Mutations in a nanobody designed against the glycine cleavage system transcriptional repressor

The target is the glycine cleavage system transcriptional repressor from Gammaproteobacteria: MSTHLVISALGADQPGIVDELTRCIYDYGGSVADSRMTVLGGDFAVMLLVTGNWNSIAKLEDQLPQLGEKLGLTVSLRRTEERQYSRDTLPYVVEVVAMDNPGIVHNLAHFFSARNINIQDLNTSSYAAPHTGTPMFAVHMTVQIPAKQHISSLREEFMDFCDQLNLDAIIEPAKG

The starting nanobody, numbered sequentially rather than by an antibody scheme, is: EVQLVESGGGLVQAGGSLRLSCVASGIDIEFDVMAWYRQPPGNERDWVATIIFPFKEYADSVKGRFTVSRDNAKNTLYLQMNSLEPEDTATYYCWDEKRKIWGQGTLVTVSS

All structures and outcomes here come from computational prediction, not from an assay.

The first trial, p.Phe53Asn in the binder's CDR2, is expected to weaken binding relative to the starting design. Phe53 lies against the target's strand residues Glu95, Ala138, Val139 and His140, whereas the asparagine variant cannot be placed with confidence. A small polar amide is probably a poor substitute for a hydrophobic ring here.

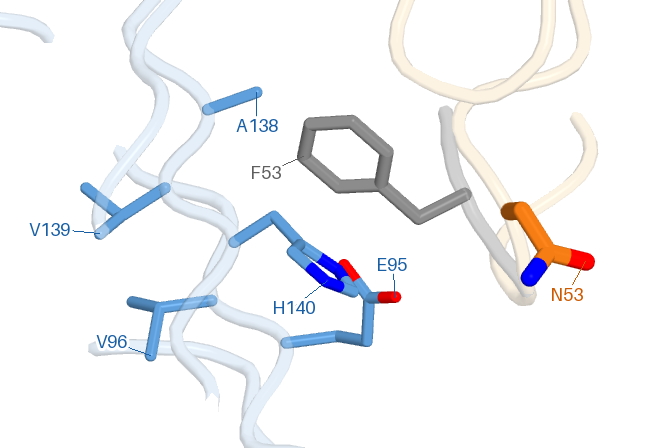
Close-up of p.Phe53Asn, with the old side chain in gray, the new one in orange and target residues Glu95, Ala138, Val139 and His140 in blue. Here and below, any dashes link polar atoms that lie close in one sampled model; a bond that most other predictions lack is treated as absent in the text.

If tested, p.Phe53His should also come out behind the starting design. Histidine keeps a flat ring but is smaller and more polar, and it yields no reliable complex. Aromatic character alone appears insufficient at this site.

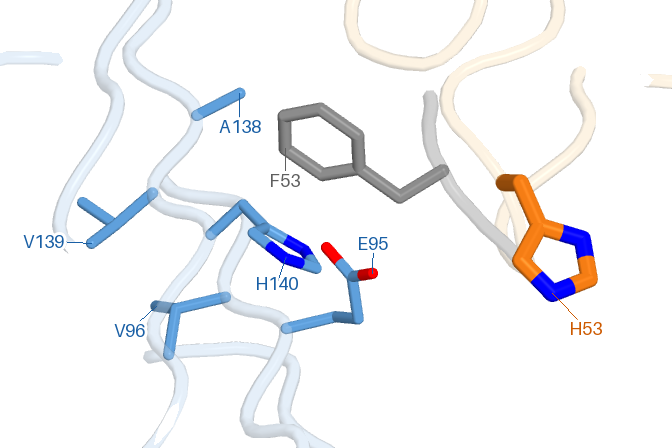
Close-up of p.Phe53His with target residues Glu95, Ala138, Val139 and His140.

Compared with the starting design, the p.Ile52Trp variant is predicted to bind more weakly. Ile52, also in CDR2, rests against the target's Val97 and Tyr127. With tryptophan the binding mode becomes uncertain, possibly because the indole is too bulky for that space.

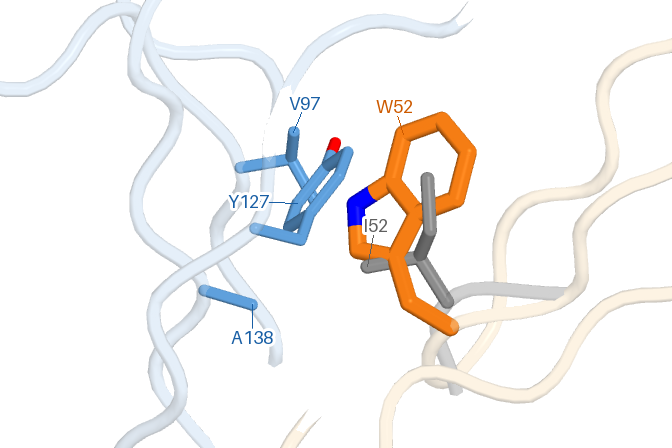
Close-up of p.Ile52Trp, laid onto the earlier design's pose, with target residues Val97, Tyr127 and Ala138.

In CDR1, p.Val33Met pushes predicted binding upward. Valine touches only the target's Tyr127, while methionine keeps that contact and reaches Pro130 in a target loop. The binder's Thr50 also gains Pro130 and its Ile52 gains Ala138, although its Phe31 loses a backbone hydrogen bond to Ser125. The longer, flexible side chain plausibly extends the nonpolar packing enough to outweigh that loss. This variant becomes the best design so far.

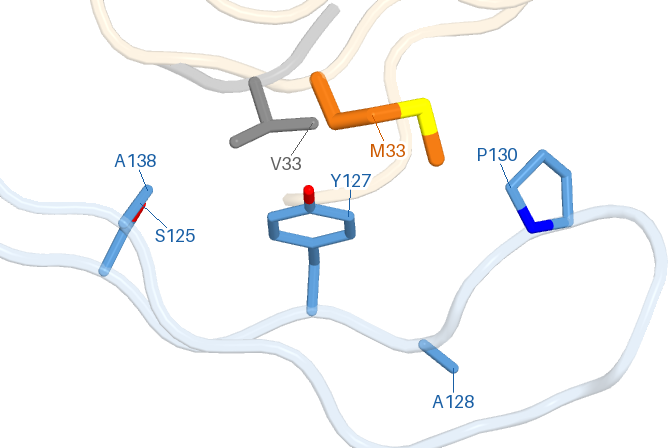
Close-up of p.Val33Met with target residues Ser125, Tyr127, Pro130 and Ala138.

Carrying p.Ile52Asp, the binder falls far short of the best design so far in predicted binding. Ile52 now contacts the target's Val97, Tyr127 and Ala138, and aspartate leaves no dependable model of the complex. Burying a carboxylate among these largely nonpolar side chains would cost hydration with little in return.

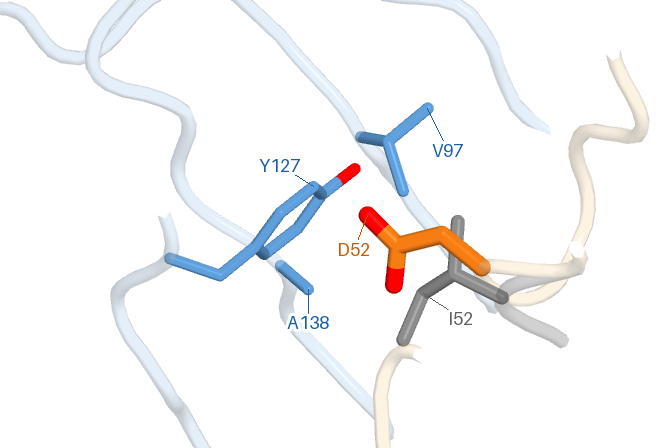
Close-up of p.Ile52Asp, laid onto the earlier design's pose, with target residues Val97, Tyr127 and Ala138.

The next mutation, p.Phe55Arg in CDR2, is expected to weaken binding. Phe55 spans the target strand segments Glu95 to Val97 and Asp168 to Ile170. Arginine forms a salt bridge with Asp168 but packs only against Val97, which the binder's Ile52 no longer reaches. The ion pair apparently does not repay the loss of the ring's broad coverage.

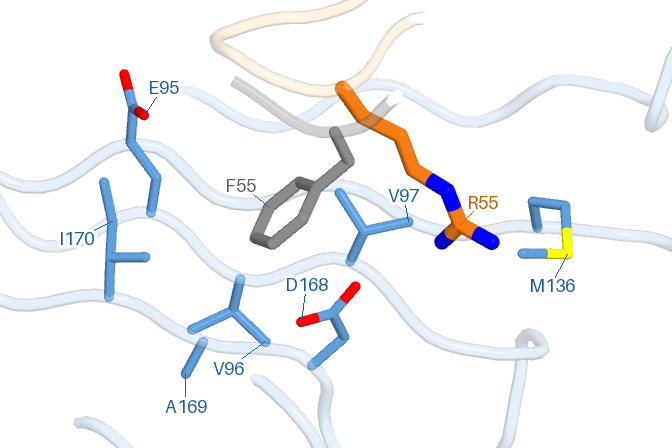
Close-up of p.Phe55Arg with target residues Glu95, Val97, Asp168 and Ile170.

Tested together, p.Phe31Arg and p.Phe53Tyr should rank behind the best design so far. In CDR1, Phe31 sits against the target's Asn123 and His140; arginine keeps His140 and hydrogen-bonds to it, but gives up Asn123. Tyr53 merely grazes Glu95, losing the contacts of Phe53 with Ala138, Val139 and His140. Packing thins at both positions, so neither mutation can be singled out.

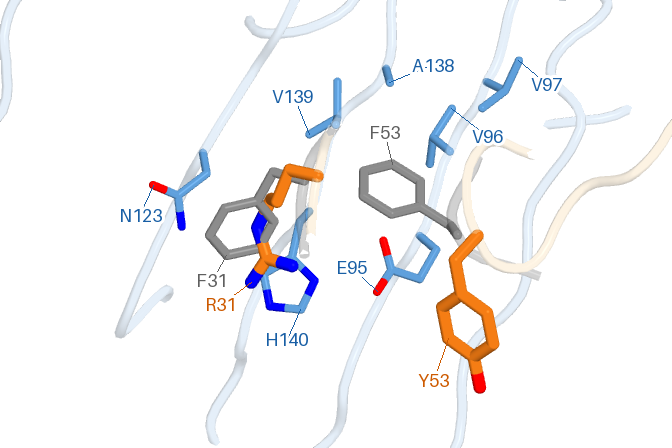
Close-up of p.Phe31Arg and p.Phe53Tyr with target residues Glu95, Asn123, Ala138 and His140.

Against the best design so far, the variant with p.Phe53Pro and p.Phe55Tyr is predicted to bind less tightly. The binder shifts on the target, and Pro53 only brushes Glu95 and Val97. Tyr55 contacts Val97 and Met136, while the binder's Pro54 takes over Asp168 and Ala169 and its Ile52 loses Val97. Either proline's backbone constraint or tyrosine's hydroxyl could be displacing CDR2.

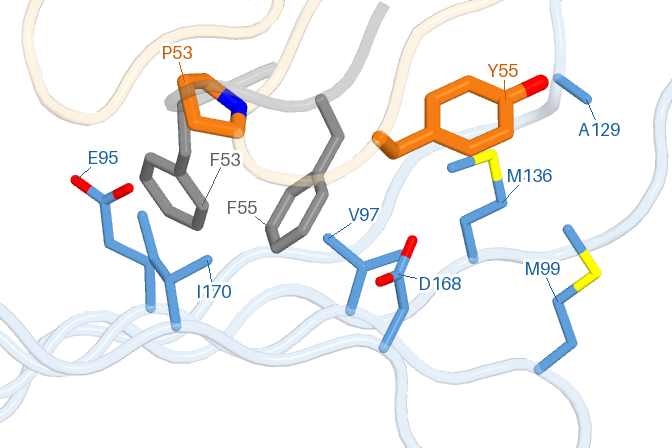
Close-up of p.Phe53Pro and p.Phe55Tyr with target residues Glu95, Val97, Met136 and Asp168.

The mutation p.Met33Ile drives predicted binding sharply downward. Methionine bridges the target's Tyr127 and Pro130, but the isoleucine variant has no well-defined docking position. Isoleucine is shorter and branched near the backbone, like the original valine, which suggests that reach matters here. The contacts do not explain why the drop is so large.

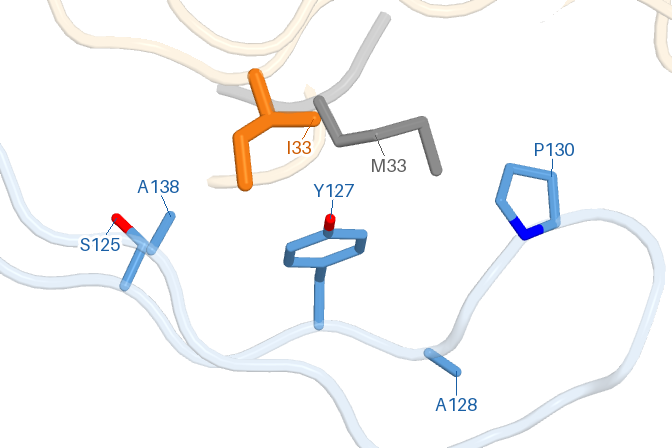
Close-up of p.Met33Ile with target residues Tyr127 and Pro130.

A binder combining p.Phe53Leu and p.Phe55Tyr greatly underperforms the best design so far in modelled binding. The pair replaces the ring beside the target's His140 with an aliphatic group and adds a hydroxyl to the ring that covers Val97 and Ile170. No trustworthy complex emerges, and this trial alone cannot apportion the loss.

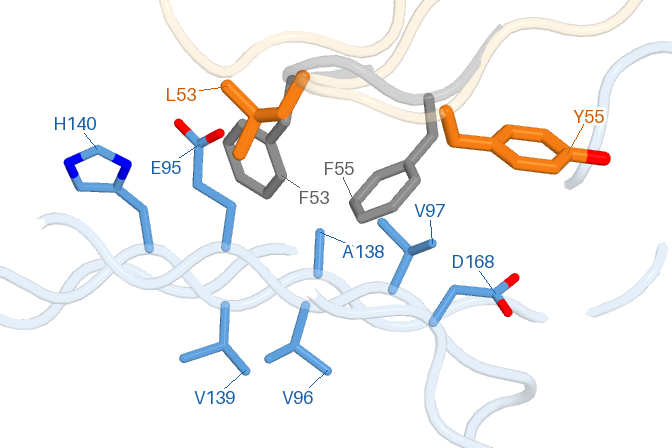
Close-up of p.Phe53Leu and p.Phe55Tyr, laid onto the earlier design's pose, with target residues Glu95, Val97, His140 and Asp168.

The mutation p.Phe53Asp is expected to weaken binding greatly. The variant's placement is unresolved, but aspartate would remove hydrophobic surface and bring a negative charge near the target's Glu95. Repulsion may therefore add to the penalty seen with asparagine and histidine.

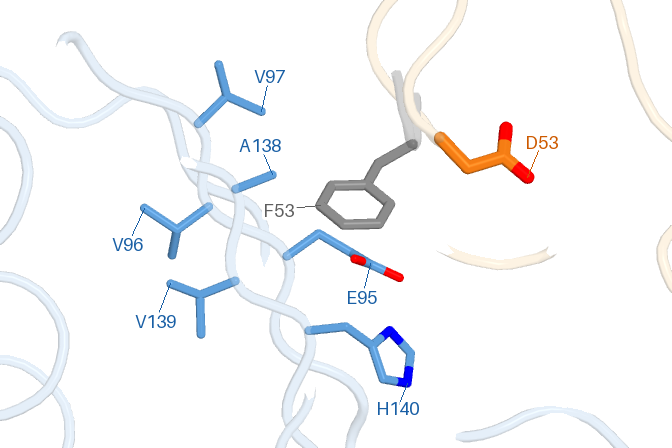
Close-up of p.Phe53Asp with target residues Glu95, Ala138, Val139 and His140.

If p.Glu30Gly and p.Phe55Ile are tested together, they should finish far behind the best design so far. The binder's Glu30, in CDR1, has only a marginal contact with the target's His140, whereas Phe55 is extensively packed. The variant cannot be docked reliably. Loss of the ring is a plausible cause, but added CDR1 flexibility from glycine cannot be excluded.

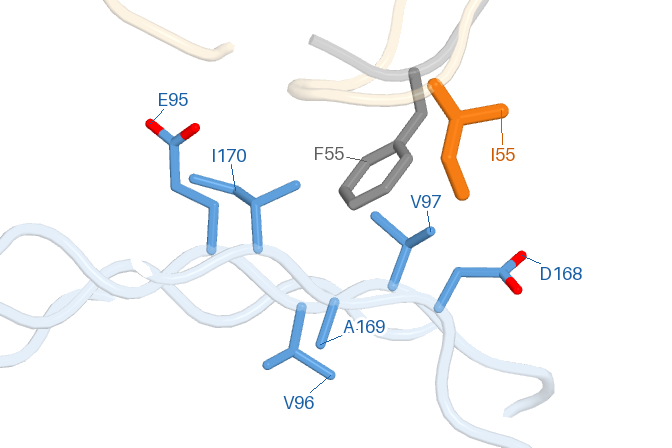
Close-up of p.Phe55Ile, laid onto the earlier design's pose, with target residues Glu95, Val97, Asp168 and Ile170.

Relative to the best design so far, the variant with p.Phe53Tyr and p.Phe55Leu is predicted to bind much more weakly. Its orientation on the target is again uncertain. Tyrosine adds a polar tip near the target's Glu95 and His140, and leucine lacks the flat face that Phe55 lays across Val97 and Ile170. Either change may contribute.

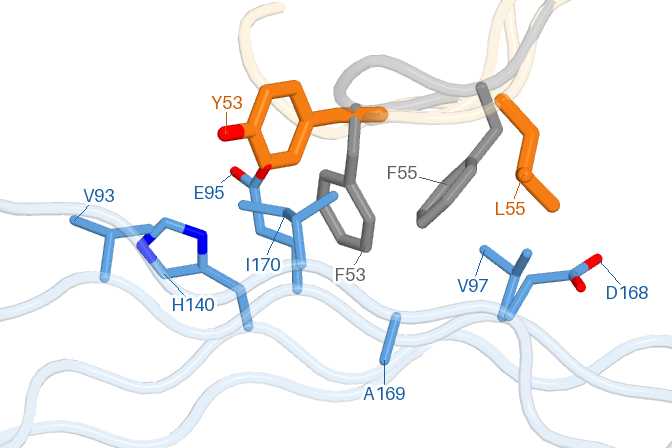
Close-up of p.Phe53Tyr and p.Phe55Leu, laid onto the earlier design's pose, with target residues Glu95, Val97, His140 and Ile170.

On its own, p.Phe53Leu raises predicted binding. Leucine keeps the target's Glu95 and His140 but releases Ala138 and Val139. The binder's Ile52 loses Val97, while its Phe31 regains the backbone hydrogen bond to Ser125. A compact hydrophobic side chain may let CDR1 settle better, though the contacts explain the gain only partly. The result also points to Tyr55 as the liability in the earlier pairing with Leu53. The best design so far now carries Met33 and Leu53.

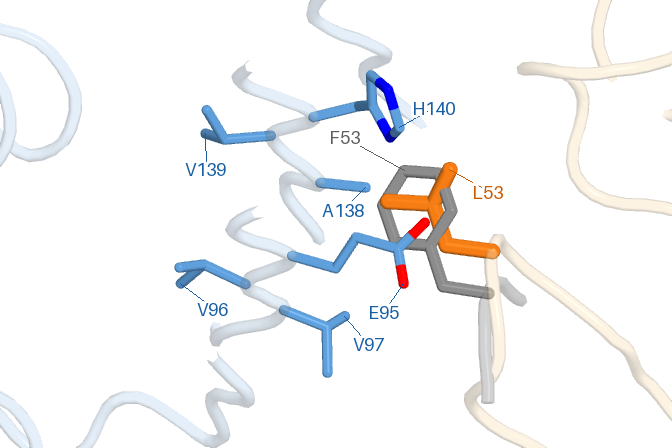
Close-up of p.Phe53Leu with target residues Glu95, Ala138, Val139 and His140.

With p.Pro54Ser in CDR2 and p.Glu97Asp in CDR3, the binder is predicted to outperform the best design so far. Pro54 lies against the target's Glu95 and Ile170; serine instead hydrogen-bonds to Glu95 through both backbone and side chain. Unlike proline, it has an amide hydrogen and a hydroxyl to offer the carboxylate. The binder's Asp97, like the glutamate before it, contacts Tyr127 and hydrogen-bonds to the Ala128 backbone. The binder's Ile52 recovers the target's Val97, and Phe55 picks up Ile170 again. The visible changes center on CDR2, but neither mutation is tested alone. Both are carried forward.

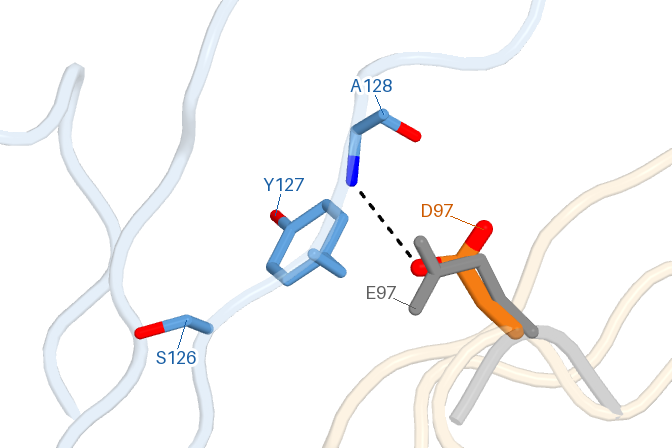
Close-up of p.Glu97Asp with target residues Ser126, Tyr127 and Ala128.

The mutation p.Leu53Lys is expected to weaken binding. Lysine contacts the target's Glu95 and His140, as leucine does, but forms no salt bridge, and the binder's Ile52 again loses Val97. That loss also accompanied the favorable leucine mutation, so an uncompensated charge seems the likelier cause.

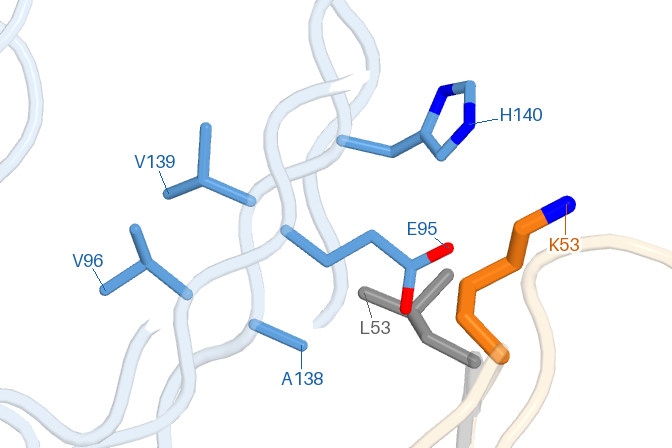
Close-up of p.Leu53Lys with target residues Glu95 and His140.

The best design overall carries p.Val33Met, p.Phe53Leu, p.Pro54Ser and p.Glu97Asp. It is predicted to bind far better than the starting design, with moderate confidence in the modelled interface. Its sequence is: EVQLVESGGGLVQAGGSLRLSCVASGIDIEFDMMAWYRQPPGNERDWVATIILSFKEYADSVKGRFTVSRDNAKNTLYLQMNSLEPEDTATYYCWDDKRKIWGQGTLVTVSS

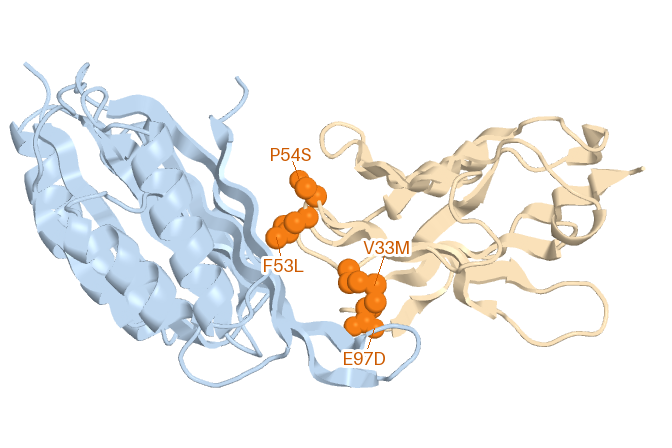
The whole final complex, with the target in pale blue, the binder in pale orange and the side chains that differ from the start as orange spheres.

Against this target, the predictions favor closely fitted nonpolar packing on the strands, supported by well-placed hydrogen bonds. Binder position 55 favors phenylalanine across the target's Glu95 to Val97 and Asp168 to Ile170; every replacement fares worse, although only arginine is tried alone. Position 52 favors isoleucine against Val97, Tyr127 and Ala138, and position 53 favors leucine beside Glu95 and His140. At position 33, long, unbranched methionine is preferred for reaching from Tyr127 to Pro130. Ser54, donating hydrogen bonds to Glu95, and Asp97, bonded to the Ala128 backbone, are favored as a pair. The binder's Phe31 on Asn123, Ser125 and His140, its framework Trp47 on Pro130 and His131, and its Thr50 on Pro130 complete the interface, though none is tested alone. The predictions disfavor charge at positions 52, 53 and 55, polar side chains at 53, a bulky ring at 52 and shorter branched residues at 33.